Designing a minibinder against dihydroneopterin triphosphate pyrophosphohydrolase

The target is dihydroneopterin triphosphate pyrophosphohydrolase type 2 from Acidithiobacillus.

Target sequence: MLVLVHTSDAVLLLERLQPAGFWQSVTGSLEPGEDWEDAARRELEEETGFPAEGLVDTGVRNLFPILPPWRDRYPADVRDNEERVFTLALSKQHRPRLQPAEHCAFAWLTPLEAARRCGSATNRDAILRQFHRVLDVRSLAS

Starting binder sequence: MKKVTREDFLEFLKKLEKLFPEELKELFDKQREFVLNPNSTDEEIFHQLAELAFGNPDIPEAKKLFMKFVKKFFQ

Every structure and binding outcome described here is a computational prediction, not a measurement.

Q: Is the p.Leu52Val design worse at binding than the starting binder?

A: No, it is predicted to be better, and it becomes the running best. Leucine and valine at this helix 3 position both just graze target Ala121, but binder Glu51 gains a hydrogen bond to the Ala121 backbone. The smaller side chain may let its neighbour settle closer.

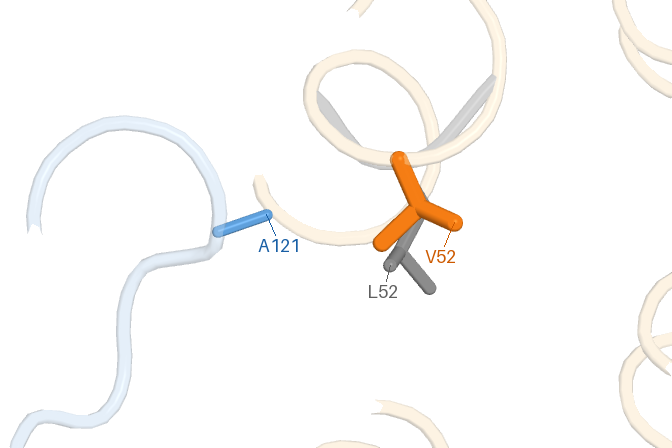
The p.Leu52Val replacement beside target Ala121, with the old side chain gray, the new one orange and the target blue. Each close-up shows one of several predicted models, with close polar atoms joined by dashes; the text goes by what most predictions agree on, which may be fewer bonds.

Q: Say we engineer p.Glu44Leu/p.Phe46Gln/p.Glu51Lys into the binder. Gain, loss, or no real change in binding?

A: A large predicted loss. On binder helix 3, Leu44 gives up the salt bridge to target Arg16, while Gln46 still meets target Leu67 and Trp70, but without an aromatic ring. Lys51 pairs with target Glu83 yet loses the hydrogen bonds to Ser120, Ala121 and Thr122. No single replacement can be blamed.

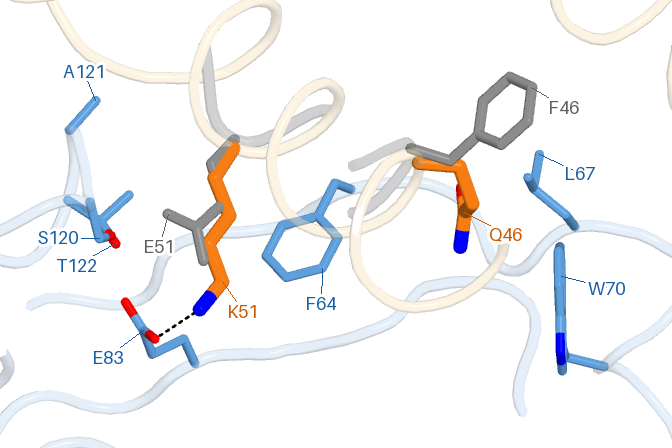
The p.Phe46Gln/p.Glu51Lys replacements with target Phe64, Leu67, Trp70 and Glu83.

Q: Does p.Lys30Phe give better affinity than the running best has?

A: No, predicted affinity is far poorer. Lys30, on binder helix 2, lies against target Arg117 and Gly119 and hydrogen-bonds to the Arg117 backbone. With phenylalanine, the binder has no reliable placement, perhaps because a rigid, nonpolar ring cannot supply that bond.

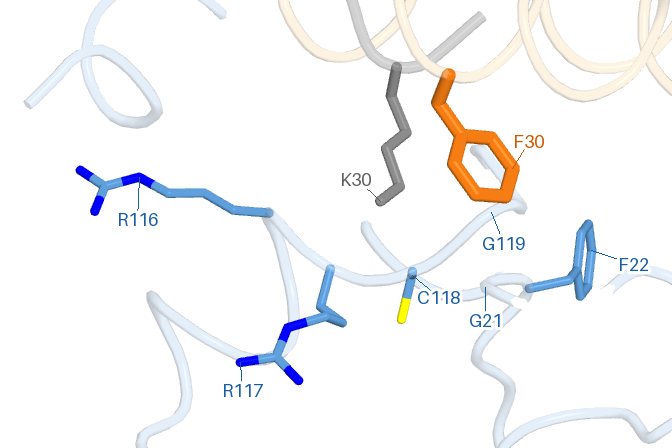
The p.Lys30Phe replacement near target Phe22, Arg117 and Gly119.

Q: Thinking about p.Glu51Arg for the binder. Worth it?

A: Probably, yes. A gain in binding is predicted, and this becomes the running best. Binder Glu51 sits close to another negative charge, target Glu83. Arginine forms a salt bridge there and stays against target Phe64 and Thr122. Turning repulsion into attraction seems to outweigh losing the glutamate's hydrogen bonds.

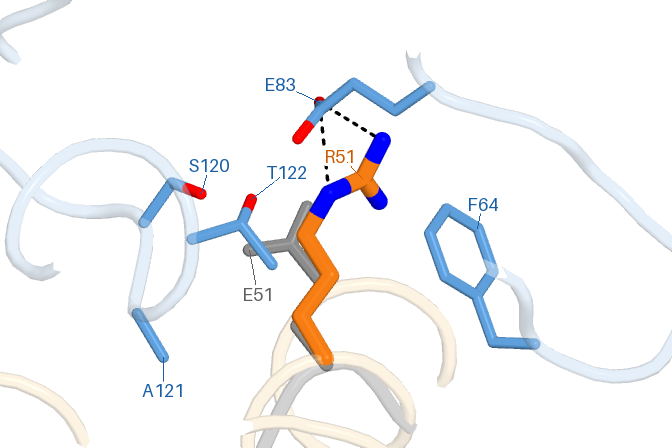
The p.Glu51Arg replacement with target Phe64, Glu83 and Thr122.

Q: Is p.Gln48Trp likely to strengthen binding?

A: No, it is predicted to weaken it greatly. At this helix 3 position, both side chains rest against target Phe22 and Ser120, so the contacts do not explain the drop. Tryptophan may be too bulky.

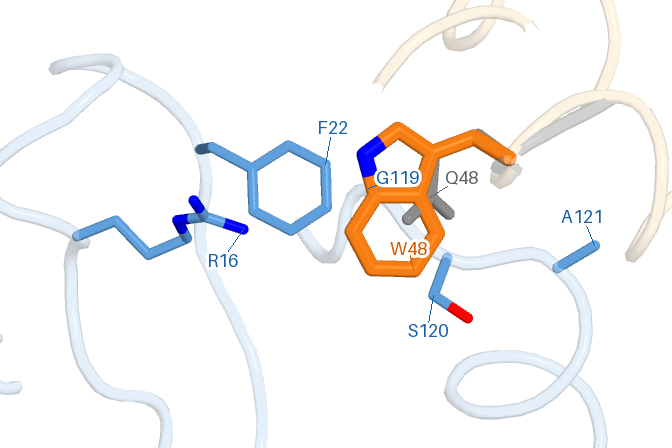
The p.Gln48Trp replacement beside target Phe22 and Ser120.

Q: Is the p.Glu26Ala/p.Lys30Arg/p.Glu43Arg design worse at binding than the running best?

A: No, it is predicted to be better, and all three replacements join the running best. Binder Ala26 keeps the contact with target Arg116. Arg30 still lies along target Arg117 and Gly119, but its hydrogen bond goes to the backbone of Arg116 instead of Arg117.

Binder Arg43 stays against target Trp70 without the former hydrogen bond, and faces target Arg73 as a like charge where there was a salt bridge. That looks unfavourable, a reminder that a group can improve without every member helping. Elsewhere, binder Asn37 and Ala50 gain contacts with target Pro19 and Phe64, respectively.

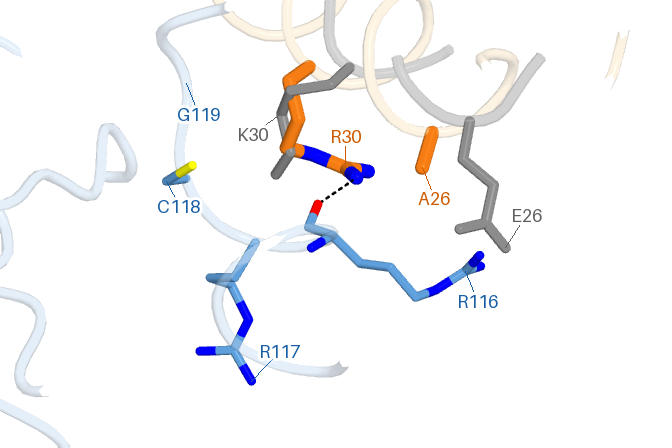
The p.Glu26Ala/p.Lys30Arg replacements along target Arg116 to Gly119.

Q: Say we introduce p.His47Asp. Gain, loss, or no real change?

A: No real change is predicted, so the running best stands. His47 on binder helix 3 only brushes target Leu67, Trp70 and Tyr74, and aspartate makes no lasting contact. Those light touches apparently contribute little.

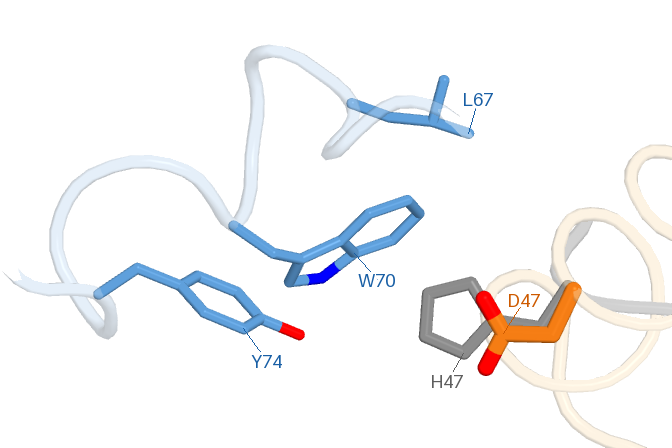
The p.His47Asp replacement near target Leu67, Trp70 and Tyr74.

Q: Does p.Arg30Leu give this binder better affinity?

A: No, computed affinity is far poorer, and no dependable complex emerges. Leucine cannot reproduce arginine's hydrogen bond to the target Arg116 backbone. Together with the phenylalanine result, this suggests the site needs a long, positively charged hydrogen-bond donor.

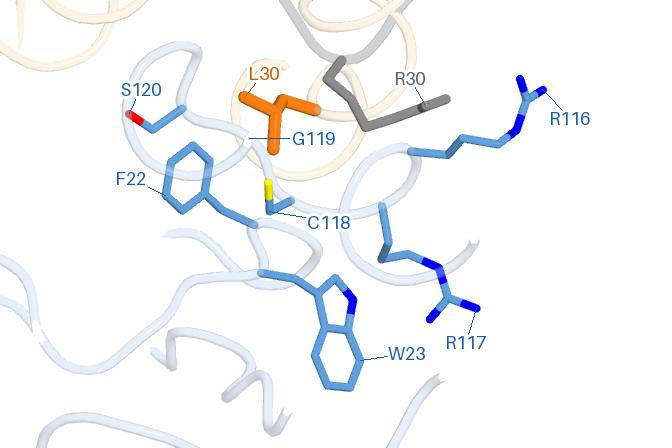
The p.Arg30Leu replacement, overlaid on the earlier pose, near target Arg116, Arg117 and Gly119.

Q: Thinking about p.Arg30Tyr/p.Phe46Lys/p.Arg51Gln. Worth it?

A: Probably not; binding is predicted to fall sharply, and the binder's placement becomes uncertain. The design removes the arginine bonded to target Arg116, the ring against target Leu67 and Trp70, and the charge paired with target Glu83. Any of these could matter.

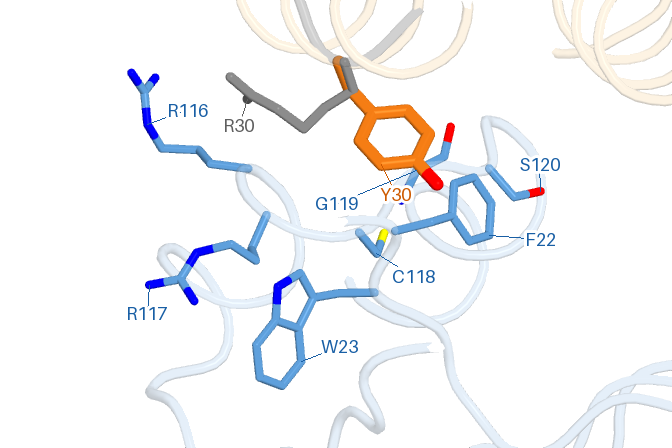
The p.Arg30Tyr replacement, overlaid on the earlier pose, near target Phe22 and Arg116 to Ser120.

Q: Is p.Phe46Lys alone likely to strengthen binding?

A: No, it is predicted to weaken it severely, leaving no convincing bound arrangement. Binder Phe46 covers target Leu67 and Trp70, a hydrophobic patch that probably suits a ring much better than a charge. This replacement could by itself account for the previous loss, though that does not clear the other two.

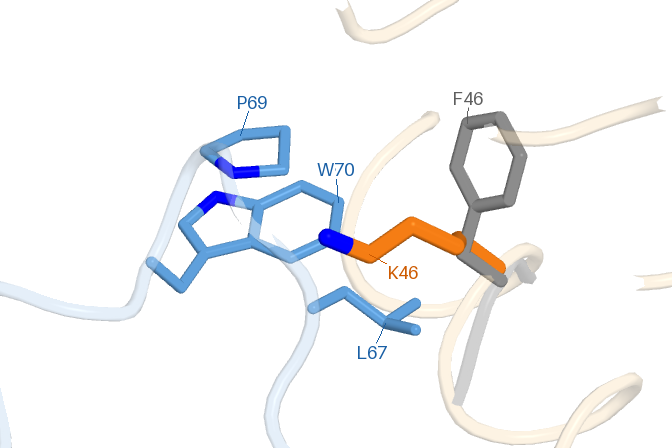
The p.Phe46Lys replacement, overlaid on the earlier pose, with target Leu67, Pro69 and Trp70.

Q: Is the p.Phe54Arg design worse at binding than the running best?

A: Yes, far worse in the prediction. Phe54 on binder helix 3 sits against target Phe64 and Pro65, and with arginine the binder cannot be placed reliably. A charged group is probably a poor partner for these nonpolar rings.

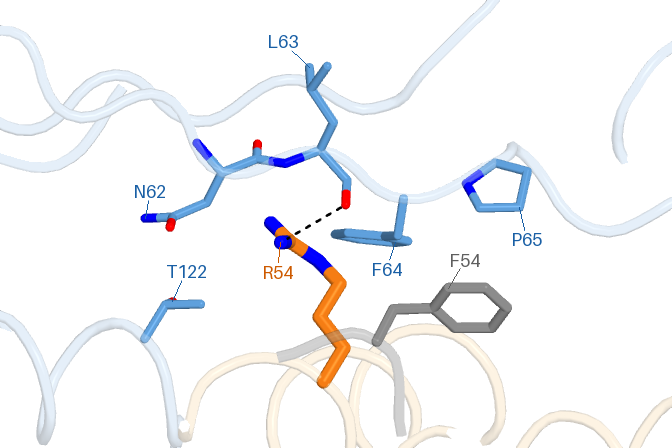
The p.Phe54Arg replacement near target Phe64, Pro65 and Thr122.

Q: Say we make p.Phe54Tyr. Gain, loss, or no real change?

A: No real change is expected, and Phe54 stays in the binder. Tyrosine keeps the contacts with target Phe64 and Pro65, suggesting that the ring does the work and the hydroxyl is merely tolerated.

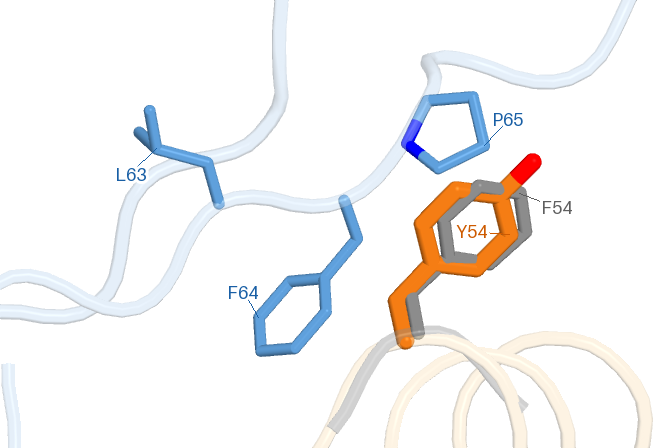
The p.Phe54Tyr replacement with target Leu63, Phe64 and Pro65.

Q: Does p.His47Glu/p.Arg51Glu/p.Lys64Glu give better affinity than the running best has?

A: No, modelled affinity is far poorer. Binder Glu51 hydrogen-bonds to target Ser120, but trades the salt bridge with target Glu83 for repulsion. Binder positions 47 and 64 have little or no target contact before or after, so position 51 is the likeliest cause, although this design does not isolate it.

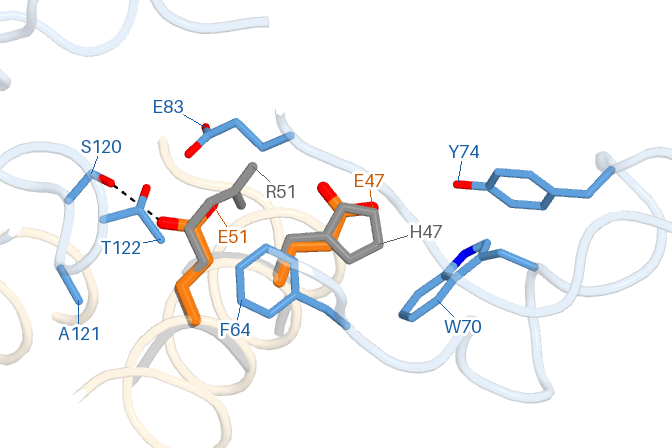
The p.His47Glu/p.Arg51Glu replacements with target Trp70, Glu83 and Ser120.

Q: Thinking about p.Leu27Gln/p.Val52Phe/p.Phe66Asp. Worth it?

A: Probably not; a steep fall in binding is predicted, with no trustworthy complex. In the running best, Leu27 rests on target Ala121 and Arg124, and Phe66 on helix 4 meets target Leu67. Polar replacements may spoil both contacts, while binder Phe52 may crowd target Ala121. Their effects cannot be separated.

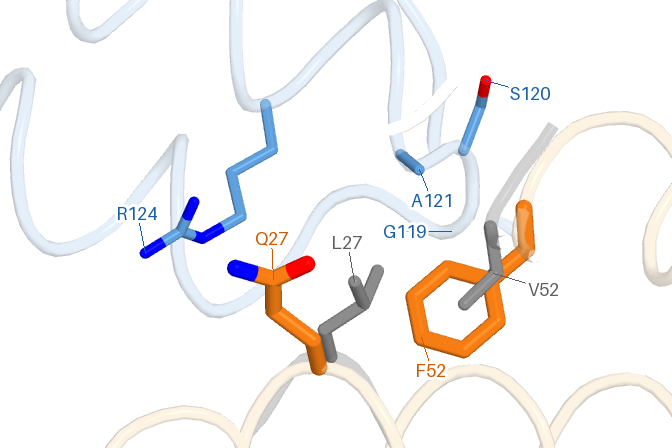
The p.Leu27Gln/p.Val52Phe replacements, overlaid on the earlier pose, near target Ala121 and Arg124.

Q: Is p.Glu44Met likely to strengthen binding?

A: No, it is predicted to be neutral and is not kept. Binder position 44 exchanges its salt bridge to target Arg16 for nonpolar contact with target Pro19, while some packing elsewhere is lost. The salt bridge appears replaceable.

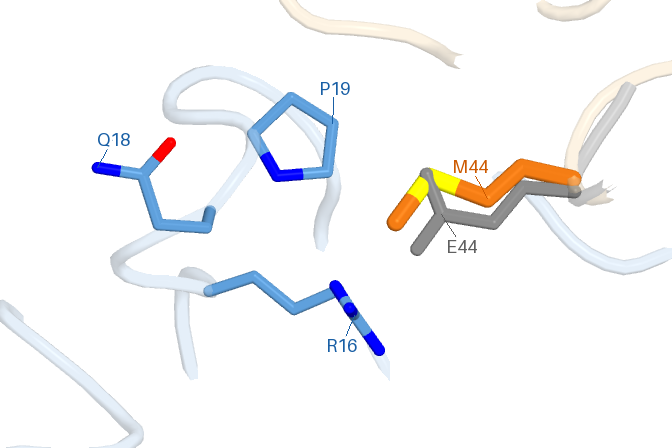
The p.Glu44Met replacement with target Arg16, Gln18 and Pro19.

Q: Is the p.Phe54Met design worse at binding than the running best?

A: Yes, it is predicted to be far worse, with no well-defined bound position. Methionine is hydrophobic, but flexible and without a flat face. Since tyrosine is tolerated, target Phe64 and Pro65 seem to call specifically for an aromatic partner.

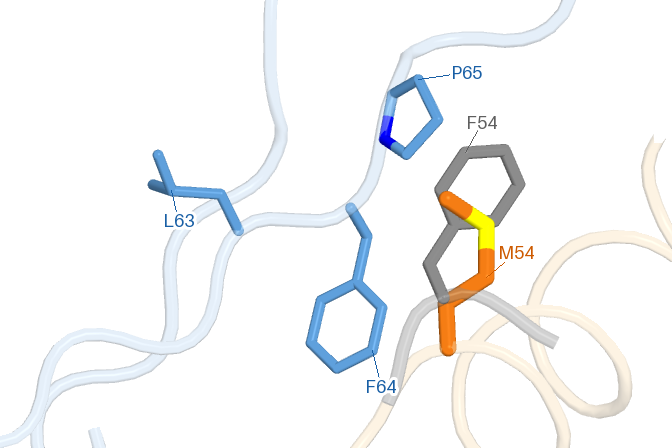
The p.Phe54Met replacement beside target Leu63, Phe64 and Pro65.

Q: Say we engineer p.Asn37Asp into the binder. Gain, loss, or no real change?

A: A predicted loss. This binder loop residue still touches target Pro19 but loses its hydrogen bond to the target Ala20 backbone. Aspartate has nearly the shape of asparagine but lacks its amide donor, which likely explains the difference.

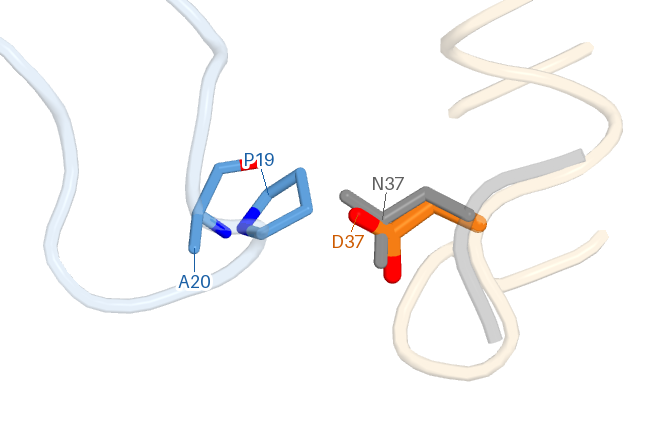
The p.Asn37Asp replacement with target Pro19 and Ala20.

Q: Does p.Leu24Val give this binder better affinity?

A: No, predicted affinity is about equal, and the running best stands. Either side chain at this loop position only skims target Arg124. New contacts from binder Asn56 to target Asp125 and binder Phe74 to target Pro68 bring no evident benefit.

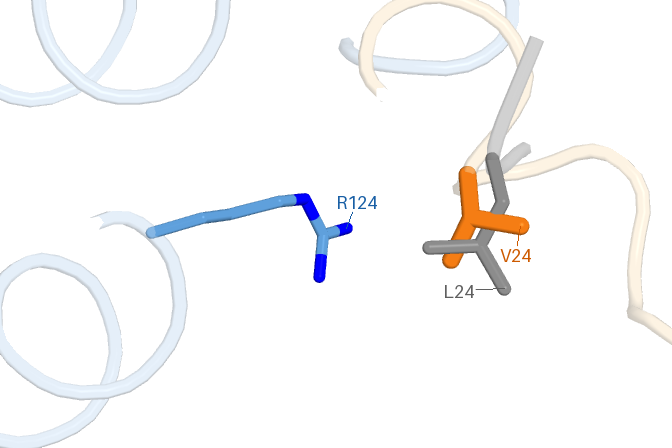
The p.Leu24Val replacement beside target Arg124.

Q: Thinking about p.Leu24Val/p.Ala26Asp/p.Asn37Ile. Worth it?

A: Probably not; binding is predicted to fall greatly, and the complex is no longer reliably defined. Valine at binder position 24 is neutral alone, which points toward the other replacements. Isoleucine cannot make asparagine's hydrogen bond to target Ala20, and aspartate may disturb binder helix 2 beside target Arg116, but neither is tested separately.

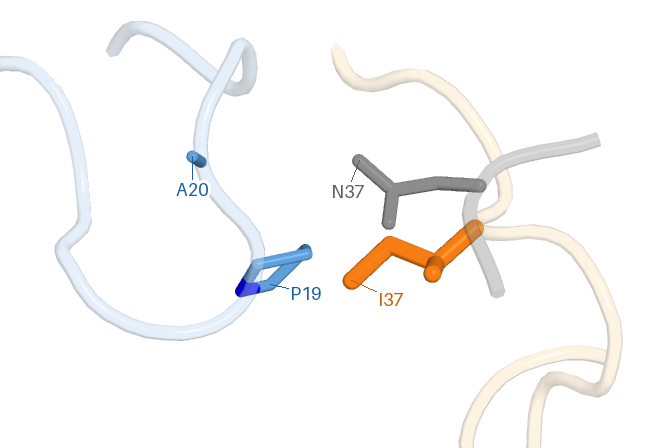
The p.Asn37Ile replacement, overlaid on the earlier pose, with target Pro19 and Ala20.

The best design overall carries p.Glu26Ala/p.Lys30Arg/p.Glu43Arg/p.Glu51Arg/p.Leu52Val. It is predicted to bind far better than the starting binder, with a confidently modelled interface.

Final binder sequence: MKKVTREDFLEFLKKLEKLFPEELKALFDRQREFVLNPNSTDREIFHQLARVAFGNPDIPEAKKLFMKFVKKFFQ

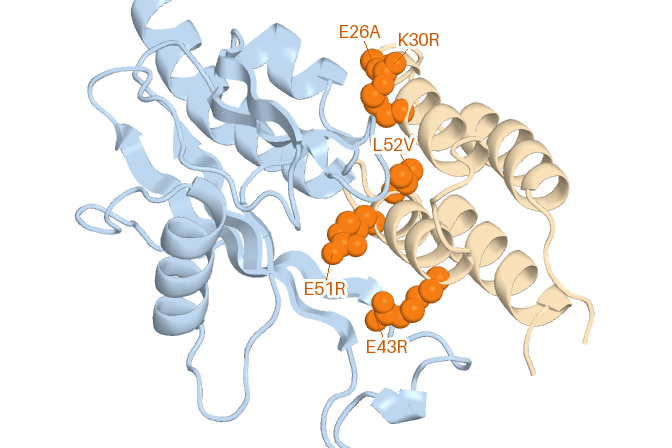
The whole final complex, with the target pale blue, the binder pale orange and side chains that differ from the start as orange spheres.

For this target, the predictions favour aromatic rings at binder position 46, against target Leu67 and Trp70, and position 54, against target Phe64 and Pro65. They favour arginine at binder position 51 to pair with target Glu83, and donors to the target backbone: arginine or lysine at 30 and asparagine at 37. Valine is preferred to leucine at 52. Binder Leu27 and Phe66 seem worth keeping, though they are only changed in combination, while positions 24, 44 and 47 allow some variation.

The predictions argue against hydrophobic replacements at binder position 30, aspartate at 37, lysine at 46, tryptophan at 48, a negative charge at 51, and giving up the ring at 54, even for methionine.